# Designing an antibody Fv against ribosomal protein bS6

The target was the bacterial small ribosomal subunit protein bS6.

Target sequence: MKAYEVLYIVKPTLDDEAREAVLDSIKNIITEAKGEVGEIDVWGSRKLAYPIEKFRDGVYTLVNFKADVEFPKELDRRLKISEDVIRHVIVAQEEN

Starting Fv, numbered sequentially along each chain: VH: EVQLVQSGAEVKKPGSSVKVSCKASGGTSSFYIISWVRQAPGQGLEWMGGIIIAIPDPNYAQKFQGRVTITADESTSTAYMELSSLRSEDTAVYYCARGKVRHFTLEFYSWGQGTLVTVSS VL: NFMLTQPHSVSESPGKTVTISCTRSSGSIEEYSMYWYQQRPGSAPTTVIYRNNELPSGVPDRFSGSIDSSSNSASLTISGLKTEDEADYYCQSGDDDPFTGVFGGGTKLTVL

Predicted starting complex, target first:
């Protein structure tokens, strides 16, 4: 298994419960694929450098995880169809 | 180990602009923040703004809004800070610092060597 | 939206203990982490305490950090003072905008 990070941004209009549901969905996608969810850092609300879908703000969350090298494509696909995630980036962690 | 290397010292005239570069190397995460912090002679540290490298998404201190532009080139792991309409009060050492958000706070874990910018007639 | 207030200077003899304070003007110090940086003349700052009380690798354990909710302040404590500890020390914290860095005014430590 290889180490990855996903930084995702959700609509600022979500309440806390809805934001937790998005995070839980991401965690479940990872564990269903036999991945391991690592450290989760909620960065908080922040102005976007440019509007995304007319939103000027978003709530940023960083999730570390380990998974098979083919899994990030599936996570990317699932996040692209989410109505609440307005942007995401998945990268492999650099090895020391 | 994380290293930050900044461009060299500059002498500028009032009213001009300066652009300082900061090249990052090392570390395991691609989601880090480069912040710019300046220090005028004999003064304390002053945060100017920052940018997320992998998503070049800058933010600025209110004092510098409109005069500072922070950009990044992920392919070269380099951030840039451009300060326009320079005044003599902008004479300072400009540091870049690499950080991440932990517990709702910017955590700076590596600093560049500093770039002296002197603004004089 | 907040300020971090430090004494301008402190001094103490080698081998003794010094404490540098950092008082947060608004918002609870318990909700936001406190960081401490050392800066020697002509050098970039370096981290000596992160997340209130954690030491980076290579920082001597005679450095320690703490917070006090009742005074809404943090403290950097240096025991067994050495002349090499003579430097400026800055506290730093955040608020509801986690991408903003706020520094205290700095404290000059003199080791006599």
């Amino acid at each position: 298994m290889k180490a990855y990070e996903v930084l995702y941004i959700v609509k600022p209009t979500l309440d806390d419960e809805a934001r937790e549901a998005v995070l839980d969905s991401i965690k479940n996608i990872i564990t269903e694929a036999k991945g391991e969810v690592g450290e989760i850092d909620v960065w908080g609300s922040r102005k976007l450098a440019y509007p995304i879908e007319k939103f000027r703000d978003g709530v940023y969350t960083l999730v570390n995880f380990k998974a098979d090298v083919e899994f990030p494509k599936e996570l990317d696909r699932r996040l692209k169809i989410s109505e609440d995630v307005i942007r995401h980036v998945i990268v492999a962690q650099e090895e020391n | 180990e994380v290293q930050l290397v900044q461009s060299g010292a500059e002498v500028k005239k009032p009213g001009s602009s300066v652009k300082v570069s900061c090249k990052a190397s090392g570390g395991t995460s691609s989601f880090y923040i480069i912040s710019w912090v300046r220090q005028a002679p004999g003064q304390g540290l002053e945060w100017m703004g920052g940018i997320i490298i992998a998503i070049p998404d800058p933010n600025y201190a209110q004092k510098f809004q409109g005069r500072v532009t922070i950009t990044a080139d992920e392919s070269t792991s380099t951030a840039y800070m451009e300060l326009s309409s320079l005044r003599s009060e902008d004479t300072a050492v400009y540091y870049c610092a690499r950080g991440k958000v932990r517990h709702f706070t910017l955590e700076f874990y590596s600093w560049g060597q500093g770039t002296l910018v002197t603004v004089s007639s | 939206n907040f300020m971090l207030t430090q004494p301008h200077s402190v001094s103490e003899s080698p081998g003794k203990t010094v404490t540098i304070s950092c008082t947060r003007s608004s918002g609870s110090i318990e909700e936001y982490s406190m960081y401490w940086y050392q800066q020697r003349p002509g050098s970039a700052p370096t981290t000596v305490i992160y997340r209130n009380n954690e030491l980076p690798s290579g920082v001597p354990d005679r450095f320690s950090g703490s917070i006090d909710s009742s005074s809404n302040s943090a403290s950097l404590t240096i025991s067994g003072l050495k002349t090499e500890d003579e430097a400026d020390y800055y506290c730093q914290s955040g608020d509801d905008d986690p991408f903003t860095g706020v520094f205290g005014g700095g404290t000059k430590l003199t080791v006599l």

All structures and binding outcomes here were predicted by a model, and none was measured.

## The VH CDR loops

The first round changed VH D57→K and VH F104→V, and predicted binding was essentially unchanged. The aspartate had formed a salt bridge with target R46 and hydrogen bonds with target R46 and Y60. In a shifted pose, the lysine paired instead with the target's own D57, while the valine settled against target G44 and S45. New contacts may have offset the lost ones. The starting design remained the current lead.

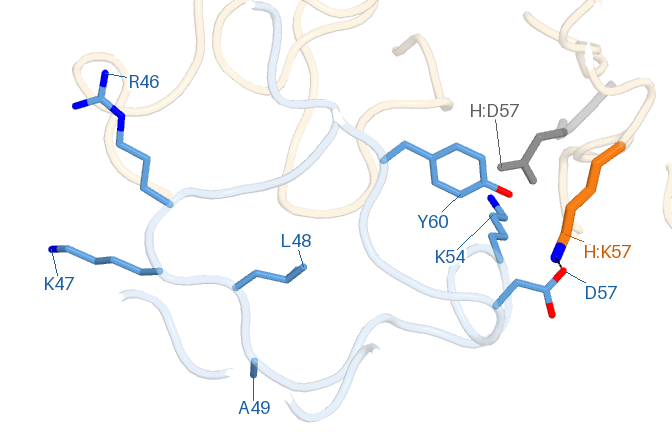
VH D57→K near target R46, D57 and Y60, with the old side chain in gray, the new one in orange and target residues in blue. The close-ups each come from a single predicted structure, whose polar contacts are dashed; the description keeps to bonds found in a majority of the models.

Next came VH S30→W, which was computed to be about neutral and was not kept. Tryptophan preserved the serine's backbone hydrogen bond to target E5 and its contact with target V91, and also reached target E94. Elsewhere, VH I55 lost target V89 and VL P98 lost target W43. There seemed to be room for a large side chain here, but bulk alone brought no net gain.

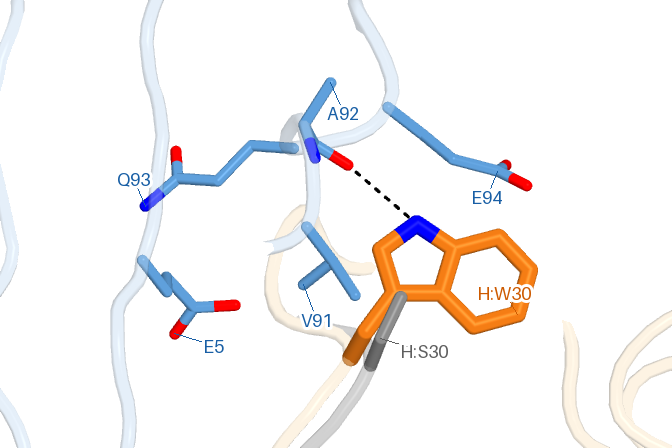
VH S30→W beside target E5, V91 and E94.

Combining VH S30→R with VH F31→I produced a far better predicted binder, which became the current lead. Arginine kept the backbone bond to target E5 and lay along target V91, Q93 and E94, adding a salt bridge to E94 and a hydrogen bond to the backbone of target A92. Its long stem and charged tip plausibly suited a surface that runs from hydrophobic to acidic. Isoleucine occupied much the same patch as phenylalanine, touching target E5, L7, L62 and V91, but exchanged V89 for W43. Because the changes arrived together, neither could be credited alone.

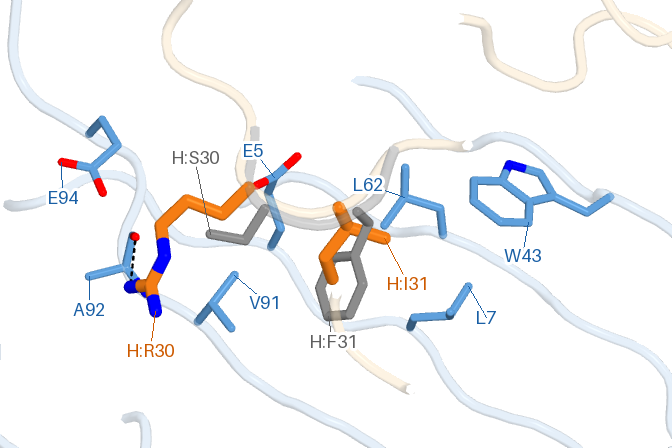
VH S30→R and VH F31→I among target E5, L7, W43, V91 and E94.

## CDR-H2 and the start of CDR-H1

With VH G27→N and VH D57→Y, predicted binding was sharply reduced, and the pair was dropped. Glycine had only grazed target E94 and N96, and asparagine found no stable contact. In the current lead, the aspartate made hydrogen bonds to target R46, Y60 and the backbone of A49. Tyrosine replaced these with packing against target A49 and Y50, the pose moved, and VL F99 came away from target W43. Losing the polar network may have contributed, as may replacing a flexible glycine.

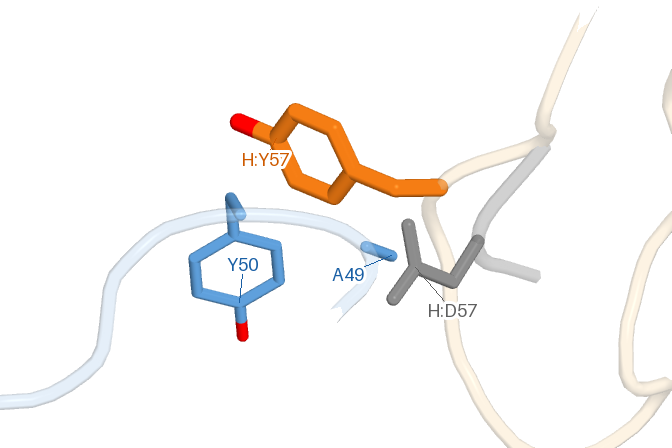
VH D57→Y near target A49 and Y50, with the old binder laid onto the new pose.

VH N59→Q left predicted binding about where it was. Asparagine had rested against target R46, and glutamine, the same amide on a longer stem, formed a hydrogen bond to it. The two ways of meeting the arginine appeared roughly equivalent, and the current lead kept its asparagine.

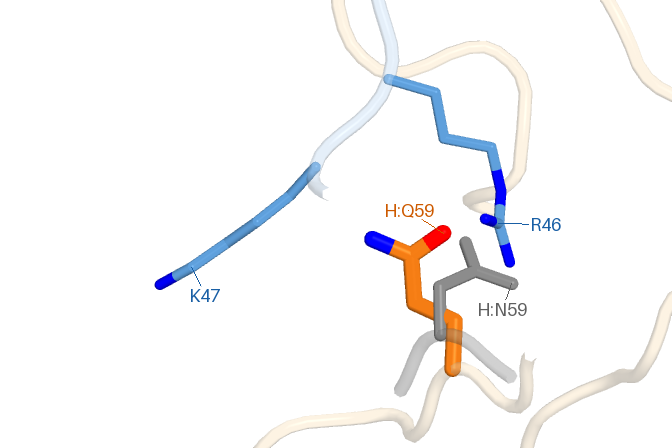
VH N59→Q beside target R46 and K47.

The pairing of VH T28→S and VH D57→T was computed to be unfavorable and was set aside. Serine gave up the backbone-to-backbone hydrogen bond with target E94, and nearby VH R30 lost its hydrogen bonds to target E5 and A92. Threonine at VH 57 kept the backbone bond to target R46 and leaned on target L48 and Y60, but lacked the aspartate's hydrogen bonds to A49 and Y60. Both loops thus lost polar contacts, and either could have caused the decline.

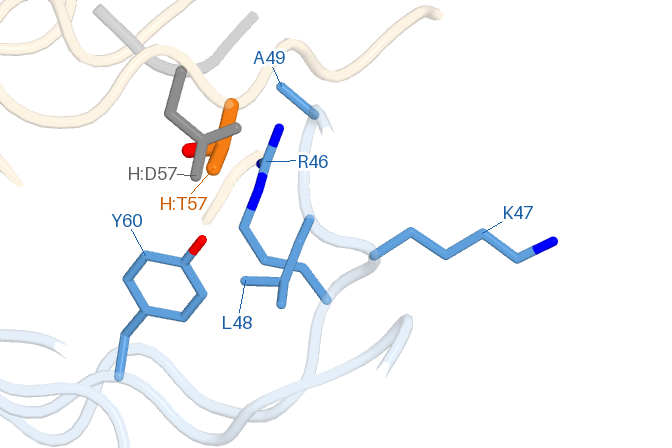
VH D57→T among target R46, L48, A49 and Y60.

A single change, VH A54→N, improved predicted binding and joined the current lead. Alanine had scarcely reached target V89, whereas the larger asparagine sat against it. VH I52 also took over from VH I55 at target L7, and VL P98 regained target W43. Although asparagine is polar, it showed no hydrogen bond to the target, so the benefit probably came from a closer fit.

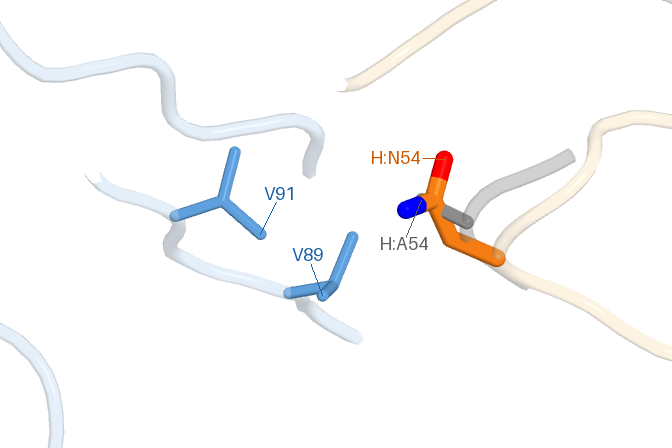
VH A54→N next to target V89 and V91.

## Around target W43 and R46

Changing VH V101→F together with VL F99→Q gave a poorer predicted binder, so the current lead stood. The new VH phenylalanine touched target W43, just as valine had. The VL phenylalanine, however, had spanned target W43, R46 and Y60, and glutamine held none of them steadily. An aromatic ring suits both aromatic neighbors and the flat face of an arginine, which made its removal the likelier cause.

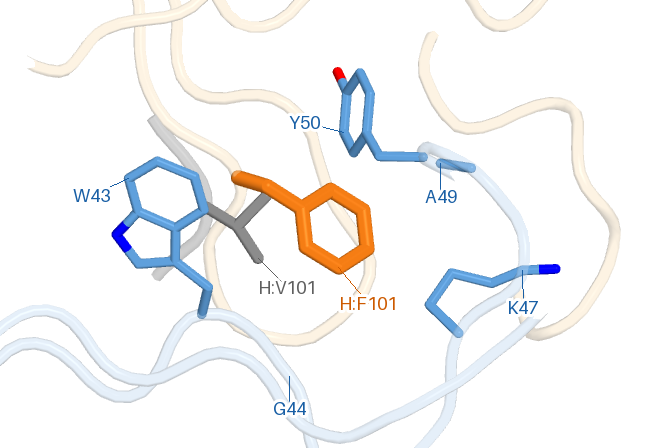
VH V101→F near target W43 and G44, with the old binder superimposed on the new pose.

VH P58→L was computed to be strongly unfavorable and was discarded. The proline backbone had formed a hydrogen bond with target R46, while leucine merely brushed target A49. The effects spread, with VH I52 losing target L7 and Y60, and VL F99 also losing Y60. Proline restricts backbone motion, so it may have held CDR-H2 in a shape that supported these contacts.

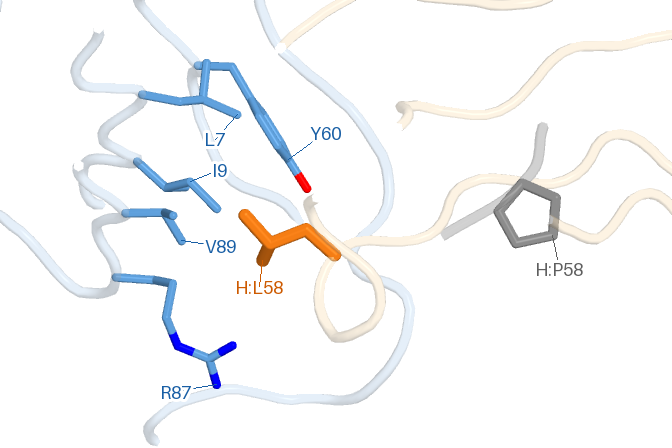
VH P58→L with target L7, Y60 and V89, the old binder laid onto the new pose.

## The target's L7 and W43 patches and the E94 loop

The next round combined VH I31→A with VL P98→Q, and predicted binding was greatly reduced. Alanine made a backbone hydrogen bond to target E5 but lost the isoleucine's packing against target E5, L7, L62 and V91. The pose shifted, and the glutamine lay against target R46, whereas proline had met W43. Leaving a hydrophobic patch unfilled was a plausible explanation, though the VL change may have shared the blame. Neither was kept.

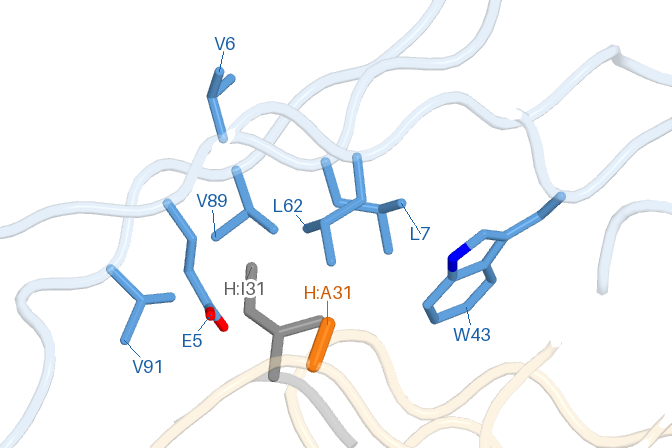
VH I31→A facing target E5, L7, L62 and V91.

VH R30→Y with VH I31→H made a far poorer predicted binder and went no further. The model could not place this Fv on the target with confidence, so there were no reliable new contacts to interpret. The changes removed both the charge that had paired with target E94 and the aliphatic side chain that had covered target L7, L62 and V91, perhaps too much to lose at once.

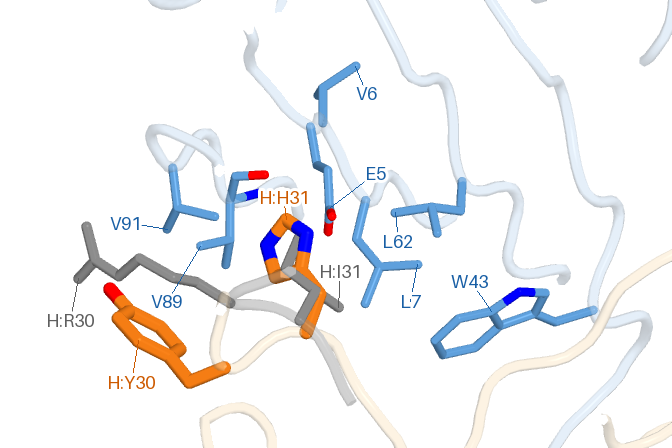
VH R30→Y and VH I31→H with target E5, L7, L62 and V91.

When VH V101→H was paired with VL F99→G, predicted binding was reduced, and the current lead stayed in place. Histidine retained the contact with target W43 and added a hydrogen bond to target R46. Glycine, having no side chain, lost target W43 and Y60 and only skimmed R46. This again suggested that the ring of VL F99 mattered, although its removal was always accompanied by a change at VH 101.

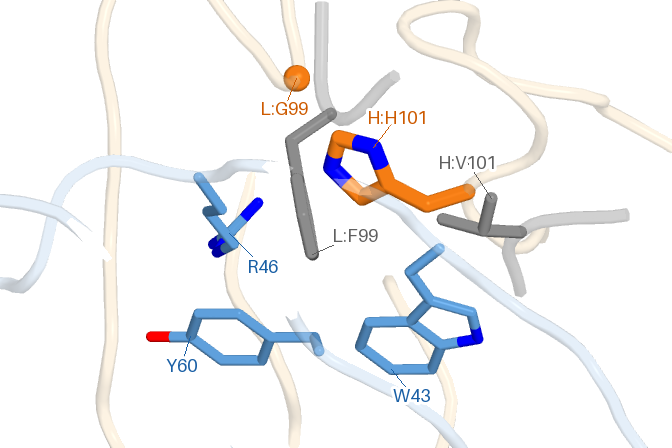
VH V101→H and VL F99→G around target W43, R46 and Y60.

Together, VH R30→I and VH N59→W were computed to be unfavorable and were not carried forward. Isoleucine touched target E5 and Q93 but lost the salt bridge to E94 and the backbone bond to E5. VH T28 also lost its backbone pairing with target E94. Tryptophan made fuller contact with target R46 than asparagine had, which apparently did not make up for the losses in CDR-H1.

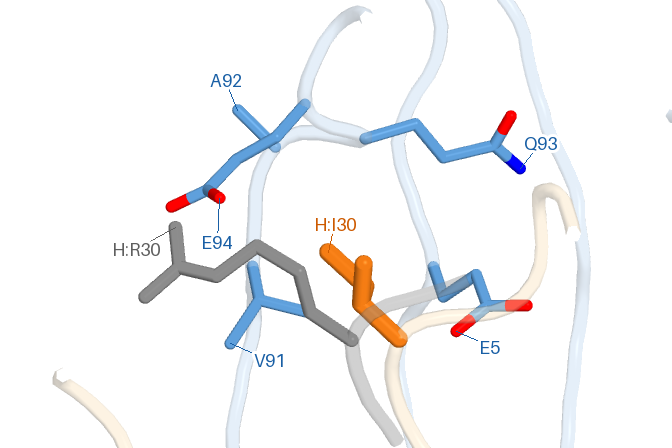
VH R30→I beside target E5, Q93 and E94.

On its own, VH N54→D reduced predicted binding, so asparagine stayed. Aspartate lost the contact with target V89 and only just reached V91. The two side chains are nearly the same size, which pointed to charge as the cause: a carboxylate is costly to strip of water beside hydrophobic valines.

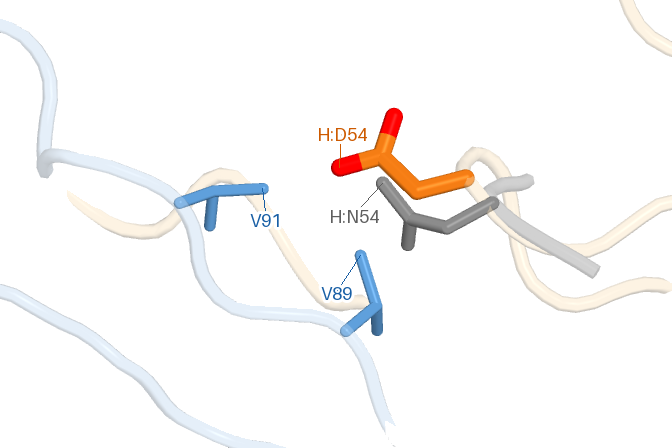
VH N54→D next to target V89 and V91.

## The target's D41–S45 stretch

With VH R102→H and VL P98→N, predicted binding was greatly improved, and this design became the current lead. Histidine traded the arginine's salt bridges to target E39 and D41 for a hydrogen bond to D41, while VH K100 picked up a salt bridge to that same aspartate. The VL proline had rested on target W43. Asparagine instead lay against target G44 and bonded to the backbone of target S45 through both its side chain and its own backbone. VH F104 also gained a backbone pairing with target W43.

Unlike proline, asparagine has a backbone NH and an amide side chain, which may have helped the Fv engage the target's main chain. The share owed to each change remained unknown.

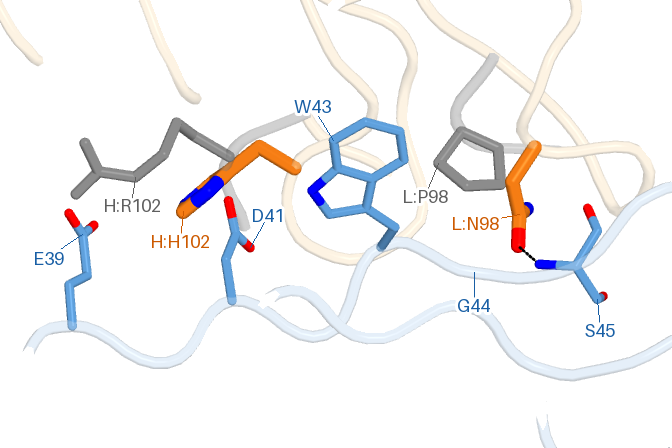
VH R102→H and VL P98→N along target E39, D41, W43, G44 and S45.

VH P56→G and VH H103→N yielded a much poorer predicted binder and were not adopted. Proline had made only glancing contact with target R87, and glycine made no lasting contact. Asparagine lost the histidine's backbone pairing with target V42. VH N54 also left target V89 and VH K100 left target W43, although VH D57 gained hydrogen bonds. A looser CDR-H2, a displaced CDR-H3 backbone or both could have been responsible.

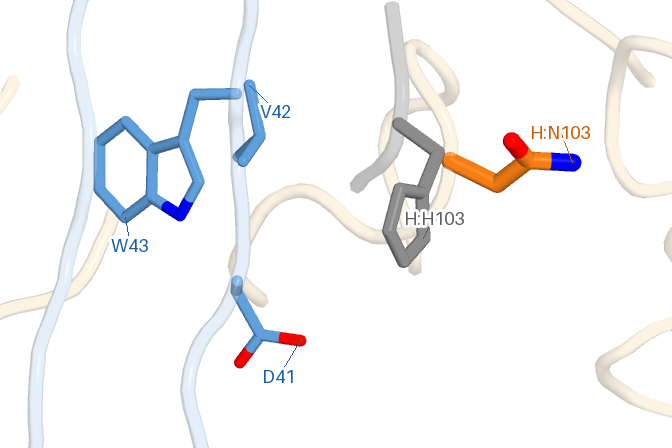
VH H103→N beside target D41, V42 and W43.

## The whole interface

The best design overall carried VH S30→R, F31→I, A54→N and R102→H, plus VL P98→N. It was a far better predicted binder than the starting Fv, with a confidently modelled interface.

Final Fv: VH: EVQLVQSGAEVKKPGSSVKVSCKASGGTSRIYIISWVRQAPGQGLEWMGGIIINIPDPNYAQKFQGRVTITADESTSTAYMELSSLRSEDTAVYYCARGKVHHFTLEFYSWGQGTLVTVSS VL: NFMLTQPHSVSESPGKTVTISCTRSSGSIEEYSMYWYQQRPGSAPTTVIYRNNELPSGVPDRFSGSIDSSSNSASLTISGLKTEDEADYYCQSGDDDNFTGVFGGGTKLTVL

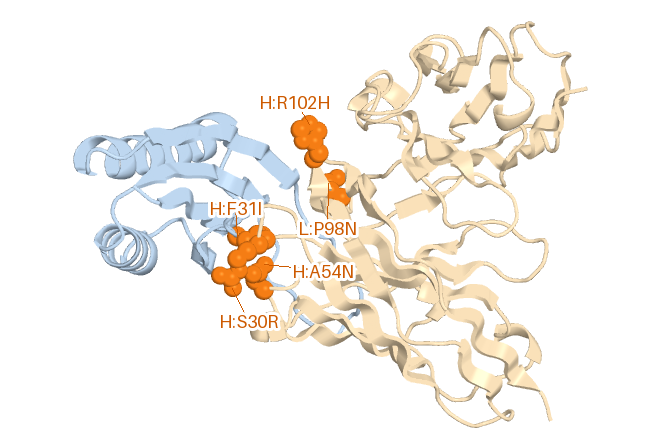
The final complex, with the target in pale blue, the Fv in pale orange and side chains that differ from the start as orange spheres.

## What bS6 wants from a binder

In CDR-H1, the predictions favored arginine at VH 30, reaching target E94, together with a substantial hydrophobic side chain at VH 31 over target L7, L62 and V91. VH T28 and S29 added hydrogen bonds alongside. In CDR-H2, they favored a neutral asparagine at VH 54 against target V89 and proline at VH 58. Aspartate at VH 57 complemented target R46, though lysine was tolerated in one paired change.

Around target W43, R46 and Y60, the preferred designs kept an aromatic ring at VL 99. Along target D41 to S45, the predictions favored histidine at VH 102 with asparagine at VL 98, in an arrangement where both CDR3 loops formed hydrogen bonds with the target backbone.

The clearest things to avoid, each tested alone, were aspartate at VH 54 and leucine in place of VH P58. Paired changes also argued against a tiny or polar residue at VH 31, giving up VH R30 or VL F99, tyrosine or threonine at VH 57, and replacing VH P56 and H103 together. Overall, the predictions favored covered hydrophobic patches bordered by backbone hydrogen bonds, and gave little reward to bulky new aromatic side chains.